Biochemist: Let's begin with the two chains. The target is a winged helix-turn-helix transcriptional regulator from Megasphaera hexanoica, possibly a single domain of it: MPHHTTEMRQLILAFNRIDNVYYQFARNSSIGENKLILLYALNDGQGHSQKEISENWLLPRTTVNSIIKDLERDELITQAAIPGKRREKKIWLTDKGIAYANEALKVMYQCESGALDAVLQVYPSFVNSMKCFSRELEQRLKDMP
The binder is a 79-residue minibinder, and its starting sequence is: GPINFFELNKEDKTDFLHYARVIRRSLDAIARRKANGPEDGIVEAREKITDLRGLVAFARKQGDEALARFAEYLIRQLQ

Computed backbone of the complex, before any changes:
Amino acid sequence: MPHHTTEMRQLILAFNRIDNVYYQFARNSSIGENKLILLYALNDGQGHSQKEISENWLLPRTTVNSIIKDLERDELITQAAIPGKRREKKIWLTDKGIAYANEALKVMYQCESGALDAVLQVYPSFVNSMKCFSRELEQRLKDMP
Amino acid sequence: GPINFFELNKEDKTDFLHYARVIRRSLDAIARRKANGPEDGIVEAREKITDLRGLVAFARKQGDEALARFAEYLIRQLQ
Repeated sequence: MPHHTTEMRQLILAFNRIDNVYYQFARNSSIGENKLILLYALNDGQGHSQKEISENWLLPRTTVNSIIKDLERDELITQAAIPGKRREKKIWLTDKGIAYANEALKVMYQCESGALDAVLQVYPSFVNSMKCFSRELEQRLKDMP
Repeated sequence: GPINFFELNKEDKTDFLHYARVIRRSLDAIARRKANGPEDGIVEAREKITDLRGLVAFARKQGDEALARFAEYLIRQLQ
């Protein structure tokens, strides 16, 4: 018998609230939601493939490709082949791209940093706990007959 | 016929989840533009029209003509 029905309802409502906040960041942006998501995905100092971005950030490959072409035209990204993977390229922000992304994401970063700092002071394992729950939920659905 | 999410391959599942979000965003944008006028959310409206054109193509690829026509209706409401 499930003993956490109320807690799960509260968790789902929290997810809905978080989604709405990120929607408000996008709606208030001058560049649109898809481009903002792509900049967020790229702005971690690492190279990413278009396939990886599409799958992890839930953007169609055609949408990712279209935005990448725009960013490349504006010299905000560069692409390089992945050693040993002939058909995959990694995409990096240029220095210009990093400045552009930091400005576009400024309000989002400020809000999420403050919120996360506040939570981690009380619940230092918060991020790891969320990752664990997501894996457990996914696995249990997969194991259903 | 209507799309069955569980029968979609991985790429089509990604697209389906994206377009579910697009529909929600488009309905919200339509409602706000009706309340506040056509200059509210111009950037959002342009992006959602582009996204909805992708949904039309996706729906037709999957054989879901009703969804394609609904996406076309949403485009008209954003224009």
Where do they meet?

Structural biologist: Two binder helices cover a patch of target helices and loops. In helix 1, K10 pairs with target E55, T14 and L17 rest against target L58, and D15, H18 and Y19 meet target P60. H18 also hydrogen-bonds to the backbone of L58. Further along, R24 and R25 form salt bridges with target D19, R25 also pairs with target E33, and D28 and R32 hydrogen-bond to target Y23. In helix 2, E44 reaches Y23, E47 hydrogen-bonds to the backbone of target E33 and N34, K48 pairs with E33, and D51 bonds to N34. A caution: the labels for better and worse binding come from interface scores on predicted structures, so nothing here is measured.

Biochemist: The first substitution is R25H, in helix 1. What does the arginine do, and does histidine replace it?

Structural biologist: R25 forms salt bridges with target D19 and E33 and lies against Y23 and E33. The histidine candidate is predicted to be tolerated, ranking level with the starting design, which stays the incumbent. H25 still touches Y23 and hydrogen-bonds to E33. Probably that remaining polar link makes up for much of the lost charge pairing.

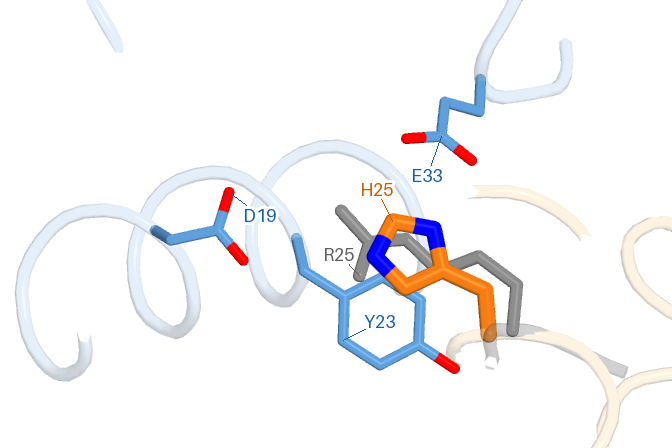
R25H, with the old side chain in gray, the new one in orange and target residues D19, Y23 and E33 in blue. Each close-up shows one of several predicted models, with close polar atoms joined by dashes; a bond that most other predictions lack is treated as absent in the text.

Biochemist: Next, two substitutions in helix 2 together: E44Q and E47I. What is at stake?

Structural biologist: E44 hydrogen-bonds to target Y23 and touches R27. E47 sits against G32, E33 and N34 and hydrogen-bonds to the backbone of E33 and N34. The pair is predicted to be strongly damaging, so the incumbent stays. Q44 keeps only its R27 contact, I47 just grazes G32, and K48 loses its salt bridge with E33. Isoleucine cannot hydrogen-bond through its side chain, which likely hurts, but the two changes can't be separated here.

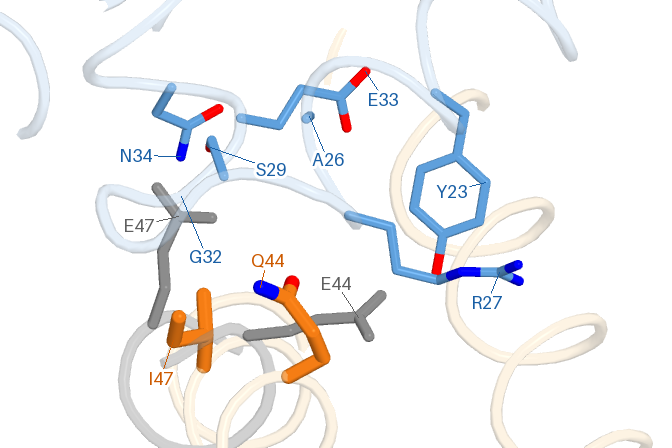
E44Q and E47I, near target residues Y23, R27, G32, E33 and N34.

Biochemist: R21E reverses a charge in the middle of helix 1. What does R21 touch?

Structural biologist: Only light contacts, with target E33, I37, W57, L58 and L59. Even so, the glutamate candidate ranks far lower, and the incumbent is unchanged. The model no longer places E21 against the target with any confidence. A plausible reason is repulsion, since the new acid faces a region that holds target E33.

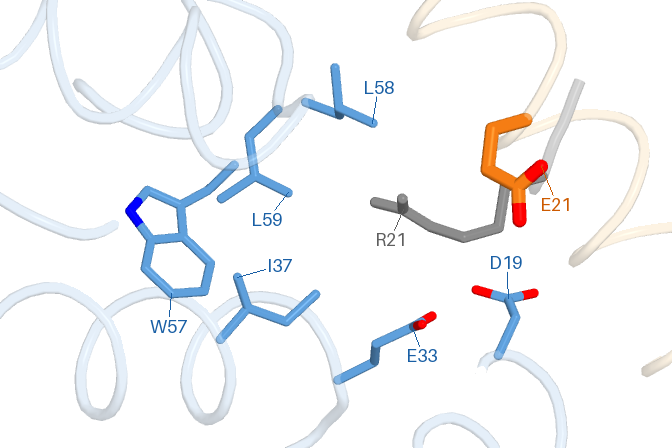
R21E, near target residues D19, E33, I37, W57, L58 and L59.

Biochemist: T14I swaps a small polar residue for a greasy one, also in helix 1. What is T14 doing?

Structural biologist: It rests against target L58 and nothing else. The isoleucine candidate is superior by the score and becomes the incumbent. I14 now meets S54 and E55 as well as L58, although H18 loses its hydrogen bond to the L58 backbone. The larger, more hydrophobic side chain probably fills the space beside L58 better.

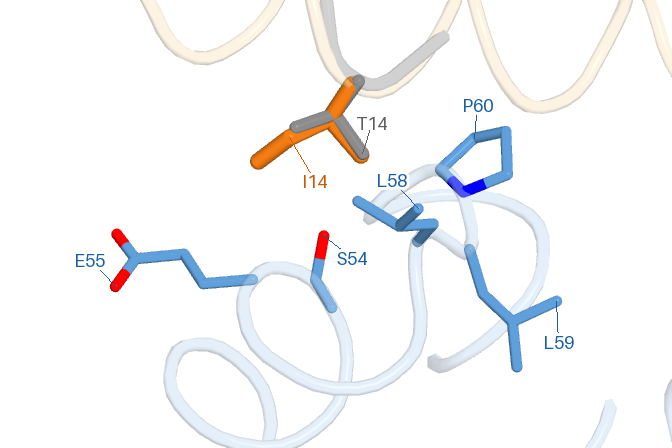
T14I, near target residues S54, E55, L58, L59 and P60.

Biochemist: With I14 in place, two substitutions arrive together: R25N in helix 1 and E47K in helix 2.

Structural biologist: R25 still has its salt bridges with target D19 and E33, and E47 its hydrogen bonds to the backbone of E33 and N34. This candidate is far inferior by the score and is not carried forward. N25 touches Y23 and hydrogen-bonds to E33, while K47 touches G32 and bonds to the backbone of I31. R21 gains a salt bridge with E33, which doesn't rescue the design. Lost charge pairing at 25 and reversed charge at 47 may both contribute; the pair alone can't apportion the blame.

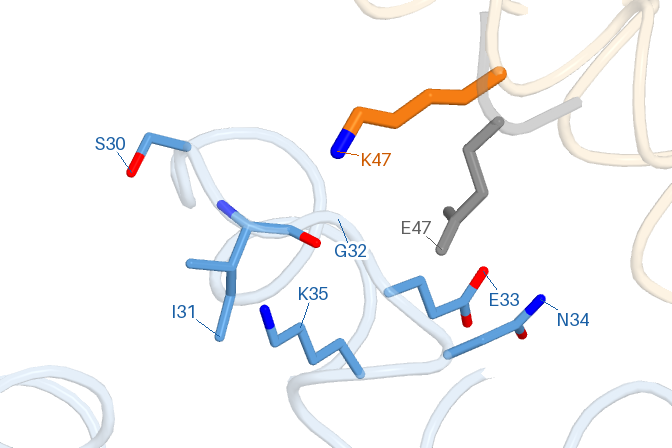
E47K, from the candidate that also carries R25N, near target residues I31, G32, E33 and N34.

Biochemist: Back to position 14, with I14M. Both side chains are hydrophobic, so is the swap harmless?

Structural biologist: I14 touches target S54, E55 and L58. Methionine there is predicted to be strongly damaging, and I14 stays. M14 keeps E55 and L58 but not S54. H18 regains its bond to the L58 backbone, while K10 no longer rests against E55. Methionine is longer and more flexible, which may suit this spot poorly, but the contacts don't account for so large a drop.

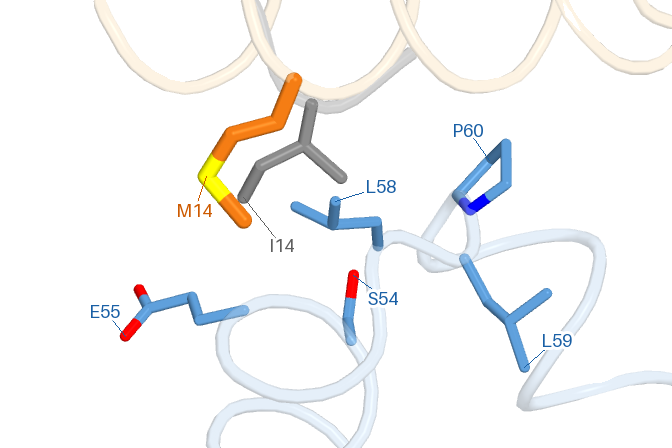
I14M, near target residues S54, E55, L58, L59 and P60.

Biochemist: Now E47L with K48R, neighbors in helix 2. One removes a charge and the other keeps it.

Structural biologist: E47 bonds to the backbone of target E33 and N34, and K48 forms a salt bridge with E33. The candidate ranks lower, so the incumbent holds. R48 keeps the salt bridge, but L47 only brushes G32. R21 gains a salt bridge with E33 as R25 loses its packing there. Leucine's inability to replace the hydrogen bonds is the likelier problem, though K48R isn't tested alone.

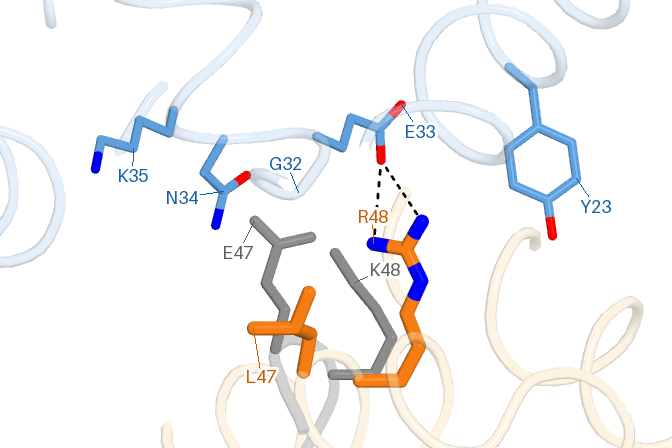
E47L and K48R, near target residues Y23, G32, E33 and N34.

Biochemist: R25L puts a purely greasy side chain where R25 pairs with target D19 and E33. Could contact with Y23 be enough?

Structural biologist: The prediction says no: the candidate ranks far lower and is dropped. L25 does rest against Y23, and R21 picks up salt bridges with both D19 and E33, yet D28 loses its packing on Y23. Leucine has no charge or polar group to offer the two acids, which probably matters most.

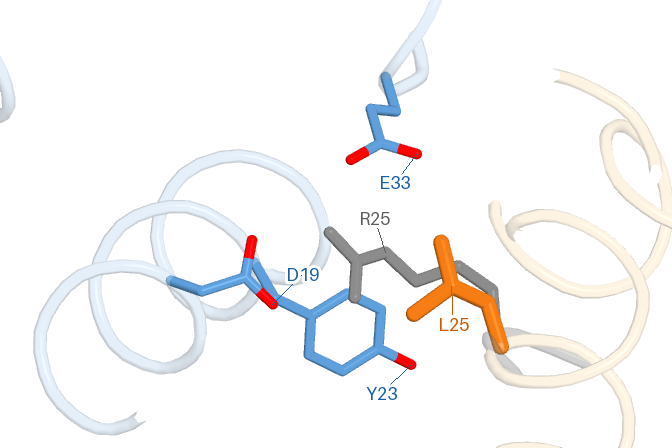
R25L, near target residues D19, Y23 and E33.

Biochemist: E47K returns, this time alone. E47 has the same backbone bonds to target E33 and N34 as before.

Structural biologist: On its own, it is inferior by the score, and the incumbent stands. K47 keeps only its contact with G32, while H18 regains its bond to the L58 backbone and R21 gains a salt bridge with E33. Losing the E47 hydrogen bonds is the likely cost. The fall is smaller than when R25N came along, which hints that asparagine at 25 adds harm of its own.

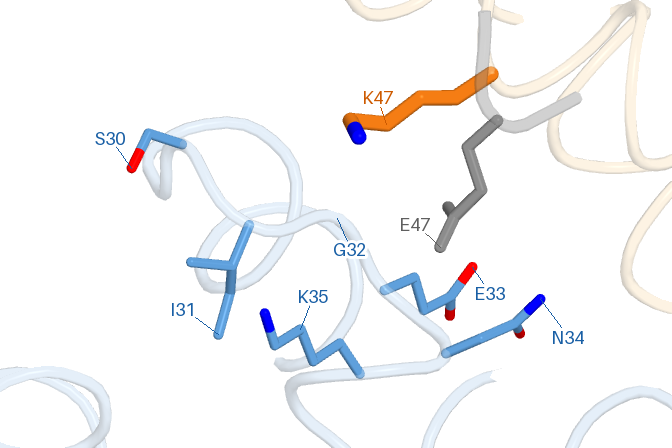
E47K alone, near target residues I31, G32, E33 and N34.

Biochemist: K10I is near the start of helix 1, where K10 pairs with target E55. Does isoleucine help here as it does at 14?

Structural biologist: It doesn't; the candidate ranks lower and K10 is retained. I10 has no steady contact with the target. Isoleucine can't form a salt bridge with E55, which is the simplest explanation.

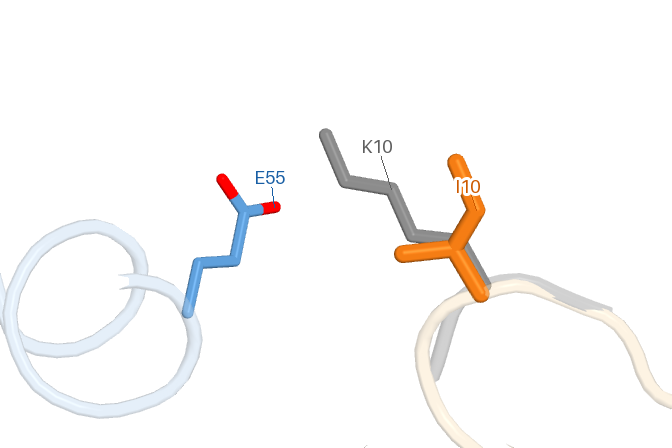
K10I, near target residue E55.

Biochemist: D15E is about as gentle as a substitution gets: same charge, slightly longer. D15 sits against target P60.

Structural biologist: Gentle or not, it is predicted to be damaging, and D15 stays. E15 still rests against P60, so the listed contacts don't explain the loss. The extra length may fit less well, but that is only a guess.

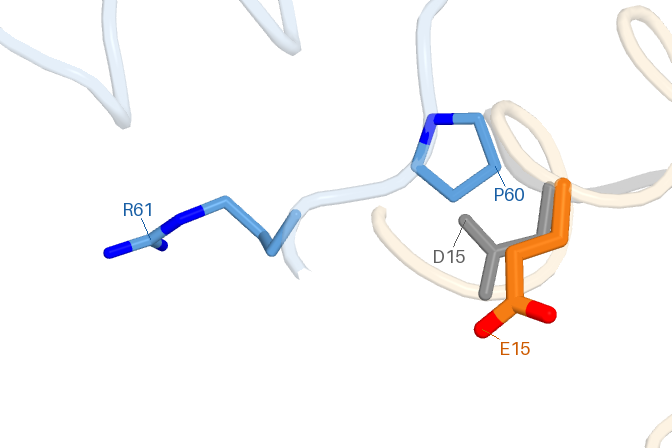
D15E, near target residues P60 and R61.

Biochemist: T50S is in helix 2, where T50 has no steady contact with the target. Does it matter?

Structural biologist: Hardly at all. The candidate ranks about level, and the incumbent is kept. S50 doesn't touch the target either, and the two side chains are similar in size and polarity.

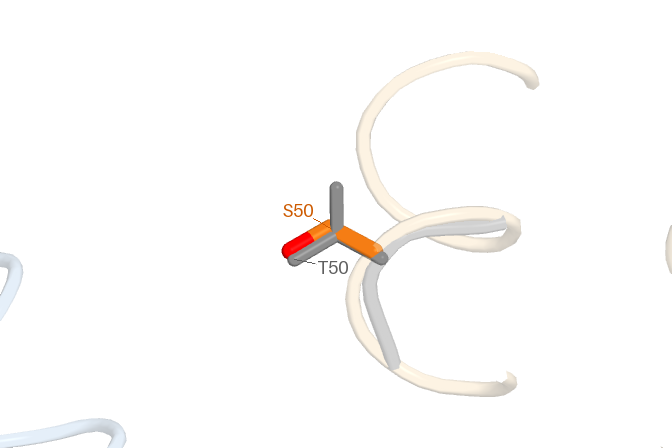
T50S, with no target residue close enough to be drawn.

Biochemist: V43N, at the start of helix 2, makes a small hydrophobic residue polar. What does V43 meet?

Structural biologist: Target I31. The asparagine candidate is inferior by the score, so V43 remains. N43 has no steady contact, and E47 stops touching N34. H18 regains its L58 backbone bond and R21 gains a salt bridge with E33, but the ranking still falls. Polar asparagine is probably a poor partner for greasy I31.

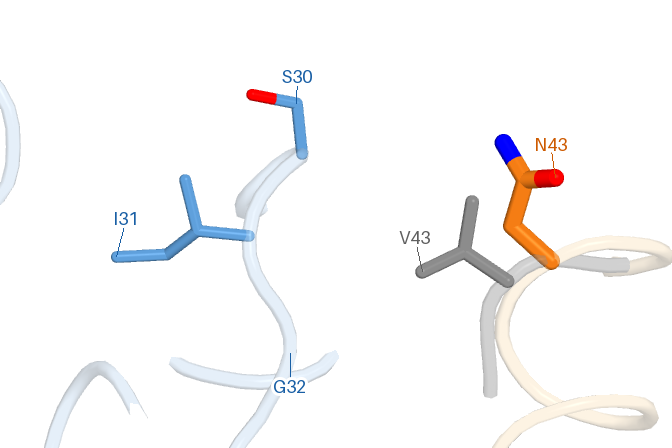
V43N, near target residues S30, I31 and G32.

Biochemist: Two more together: H18F in helix 1 and I49L in helix 2. H18 now touches only target P60, and I49 has no steady contact.

Structural biologist: The pair is predicted to be advantageous and becomes the incumbent. F18 reaches N34 and L59 as well as P60, L49 still touches nothing on the target, and D40 gains a salt bridge with R27. The large aromatic ring probably suits the greasy loop around L59 and P60. Still, neither substitution is tested alone, so the credit stays shared.

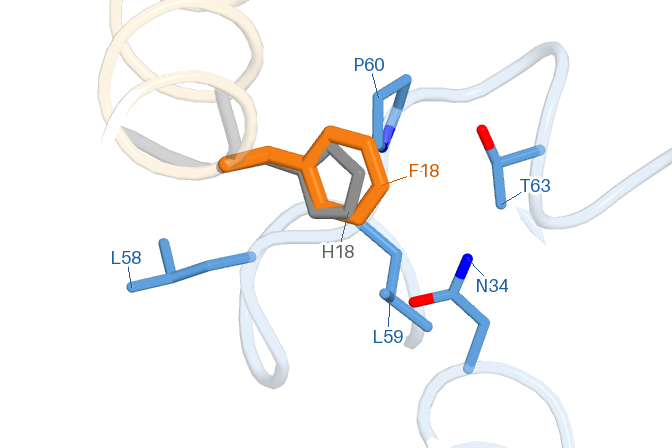
H18F, near target residues N34, L58, L59, P60 and T63.

Biochemist: E11P and R25Y come next, both in helix 1. E11 has a salt bridge with target R61, and R25 keeps its pairs with D19 and E33.

Structural biologist: This candidate ranks far lower, leaving the incumbent in place. P11 makes no steady contact. Y25 still lies against Y23 and E33 but forms no salt bridge. K10 loses E55 and D15 loses P60, while I14 gains L59 and R21 a salt bridge with E33. Both substitutions remove charge pairing, a likely cause, but their shares can't be told apart.

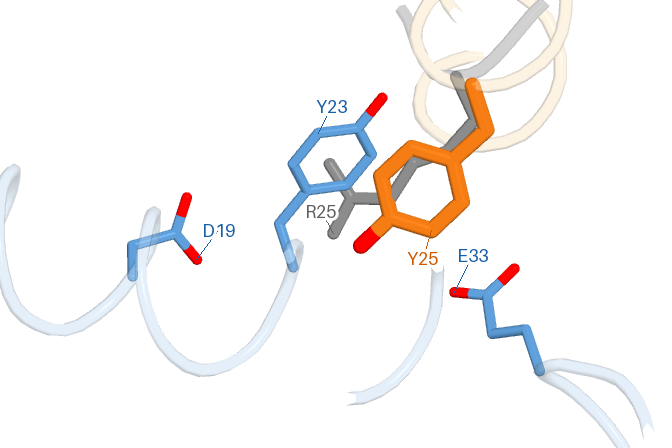
R25Y, from the candidate that also carries E11P, near target residues D19, Y23 and E33.

Biochemist: I42P puts a proline at the start of helix 2, at a position with no steady target contact. Does the interface notice?

Structural biologist: It does: the candidate ranks higher and is the new incumbent. P42 itself touches nothing on the target. Elsewhere, L17 now rests against L58 and R21 pairs with E33, but E44 loses its links to Y23 and R27, and K10 comes near the like-charged K51. That mixed tally doesn't explain the gain. Proline is often accepted in the first turn of a helix, so an effect on the binder's own fold is possible.

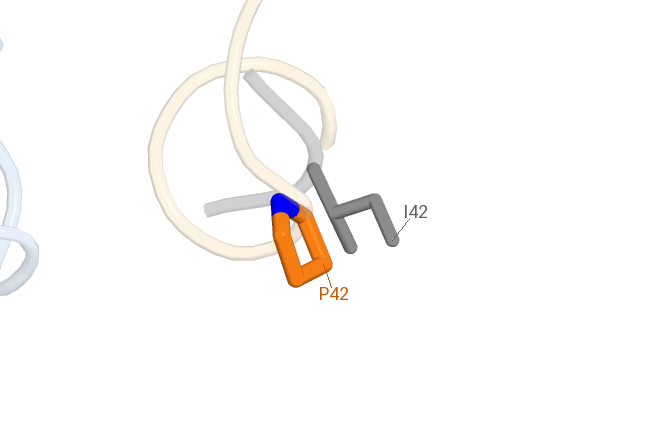
I42P, with no target residue close enough to be drawn.

Biochemist: I14V trims the isoleucine that touches target S54, E55 and L58. How much does the missing carbon matter?

Structural biologist: Very little. The candidate is predicted to be tolerated, level with the incumbent, which stays. V14 keeps E55 and L58 and loses S54, and E11 trades its salt bridge with R61 for simple packing. Valine is still compact and hydrophobic, which seems to be enough.

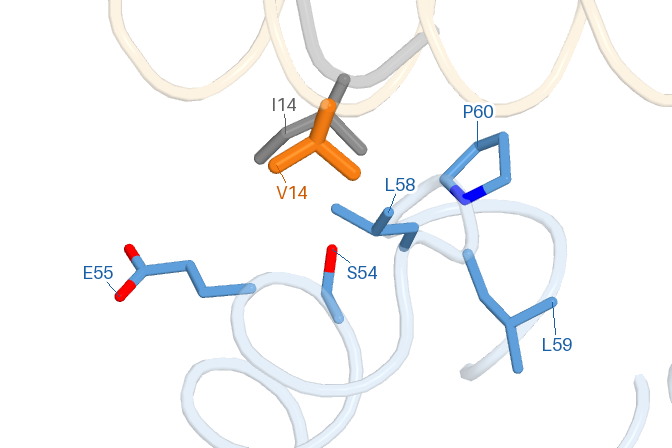
I14V, near target residues S54, E55, L58, L59 and P60.

Biochemist: R25F and K48F bring in two phenylalanines at once. R25 has its salt bridges with target D19 and E33, and K48 now hydrogen-bonds to Y23.

Structural biologist: The double substitution is predicted to be strongly damaging and is set aside. F25 still lies against Y23 and E33, but F48 finds no steady contact, D40 loses its salt bridge with R27, and V43 loses I31. Phenylalanine can't replace the charge at 25 or the hydrogen bond at 48, and the result doesn't show which loss costs more.

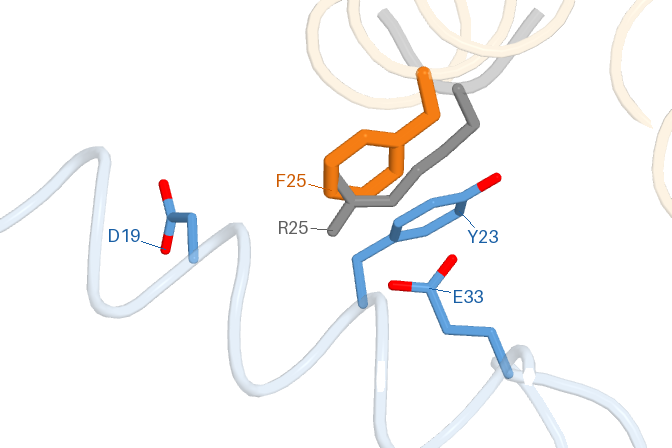
R25F, from the candidate that also carries K48F, near target residues D19, Y23 and E33.

Biochemist: E47P places a proline well inside helix 2. E47 now bonds to the N34 side chain as well as to the backbone of E33 and N34.

Structural biologist: The proline candidate is far inferior by the score, and the incumbent keeps its place. P47 has no steady contact with the target, V43 loses I31, and K48 loses its bond to Y23. Proline can't make those side-chain hydrogen bonds, and it also tends to disturb the middle of a helix.

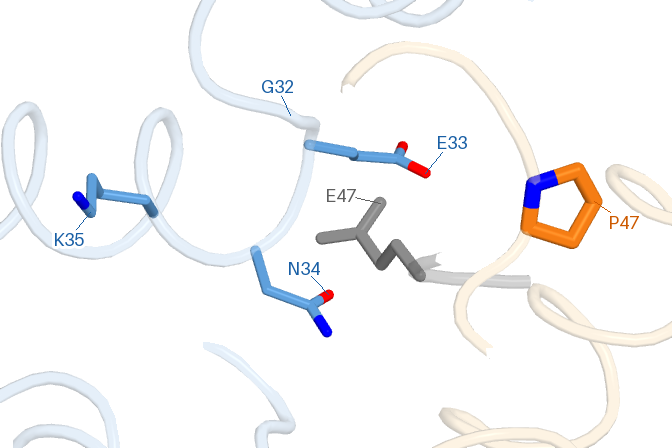
E47P, near target residues G32, E33 and N34.

Biochemist: So which design finishes on top?

Structural biologist: The one that carries T14I, H18F, I49L and I42P. It ranks far higher than the starting design, and its interface is predicted with confidence. Its sequence is: GPINFFELNKEDKIDFLFYARVIRRSLDAIARRKANGPEDGPVEAREKLTDLRGLVAFARKQGDEALARFAEYLIRQLQ

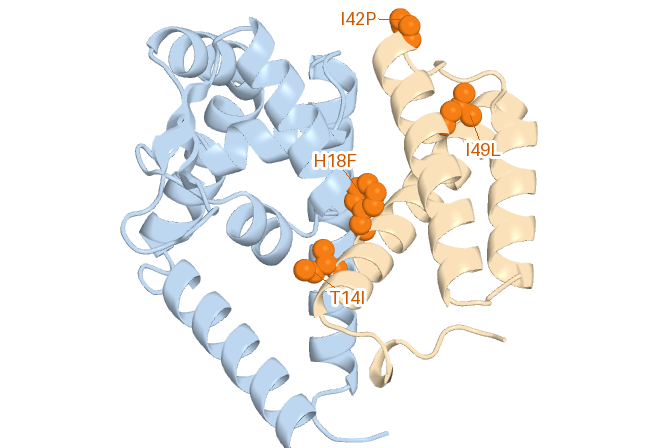
The whole final complex, with the target in pale blue, the binder in pale orange and the side chains that differ from the start as orange spheres.

Biochemist: What, then, does this target want from a binder?

Structural biologist: The predictions favor a greasy contact at one end of helix 1 and well-placed charge and hydrogen bonding elsewhere.

At position 14, beside target L58, they favor a compact, branched hydrophobic residue: isoleucine beats threonine, valine matches it, and methionine falls far behind. At 18, phenylalanine looks good against L59 and P60, though it is tested only alongside I49L. Keep D15, since even glutamate is worse, and keep K10 for its pairing with E55.

Position 25 faces the acids D19 and E33. Arginine is the safest choice and histidine is tolerated. Leucine alone is strongly damaging, and asparagine, tyrosine and phenylalanine all appear in poor designs that carry a second change. Avoid an acid at 21, near E33.

In helix 2, keep E47 for its hydrogen bonds to E33 and N34. Lysine and proline each fail there alone, and isoleucine and leucine fail in company. V43 should stay hydrophobic against I31. Proline is favored at 42, for reasons the contacts don't show, but that is no license to use it deeper in the helix.

Two habits carry over to other targets. Don't judge a design by one new contact: R21 gains its salt bridge with E33 in several candidates that rank lower. And don't assume that contacts never tested, such as those of D28 and R32 with Y23, are either essential or dispensable; these predictions leave that open.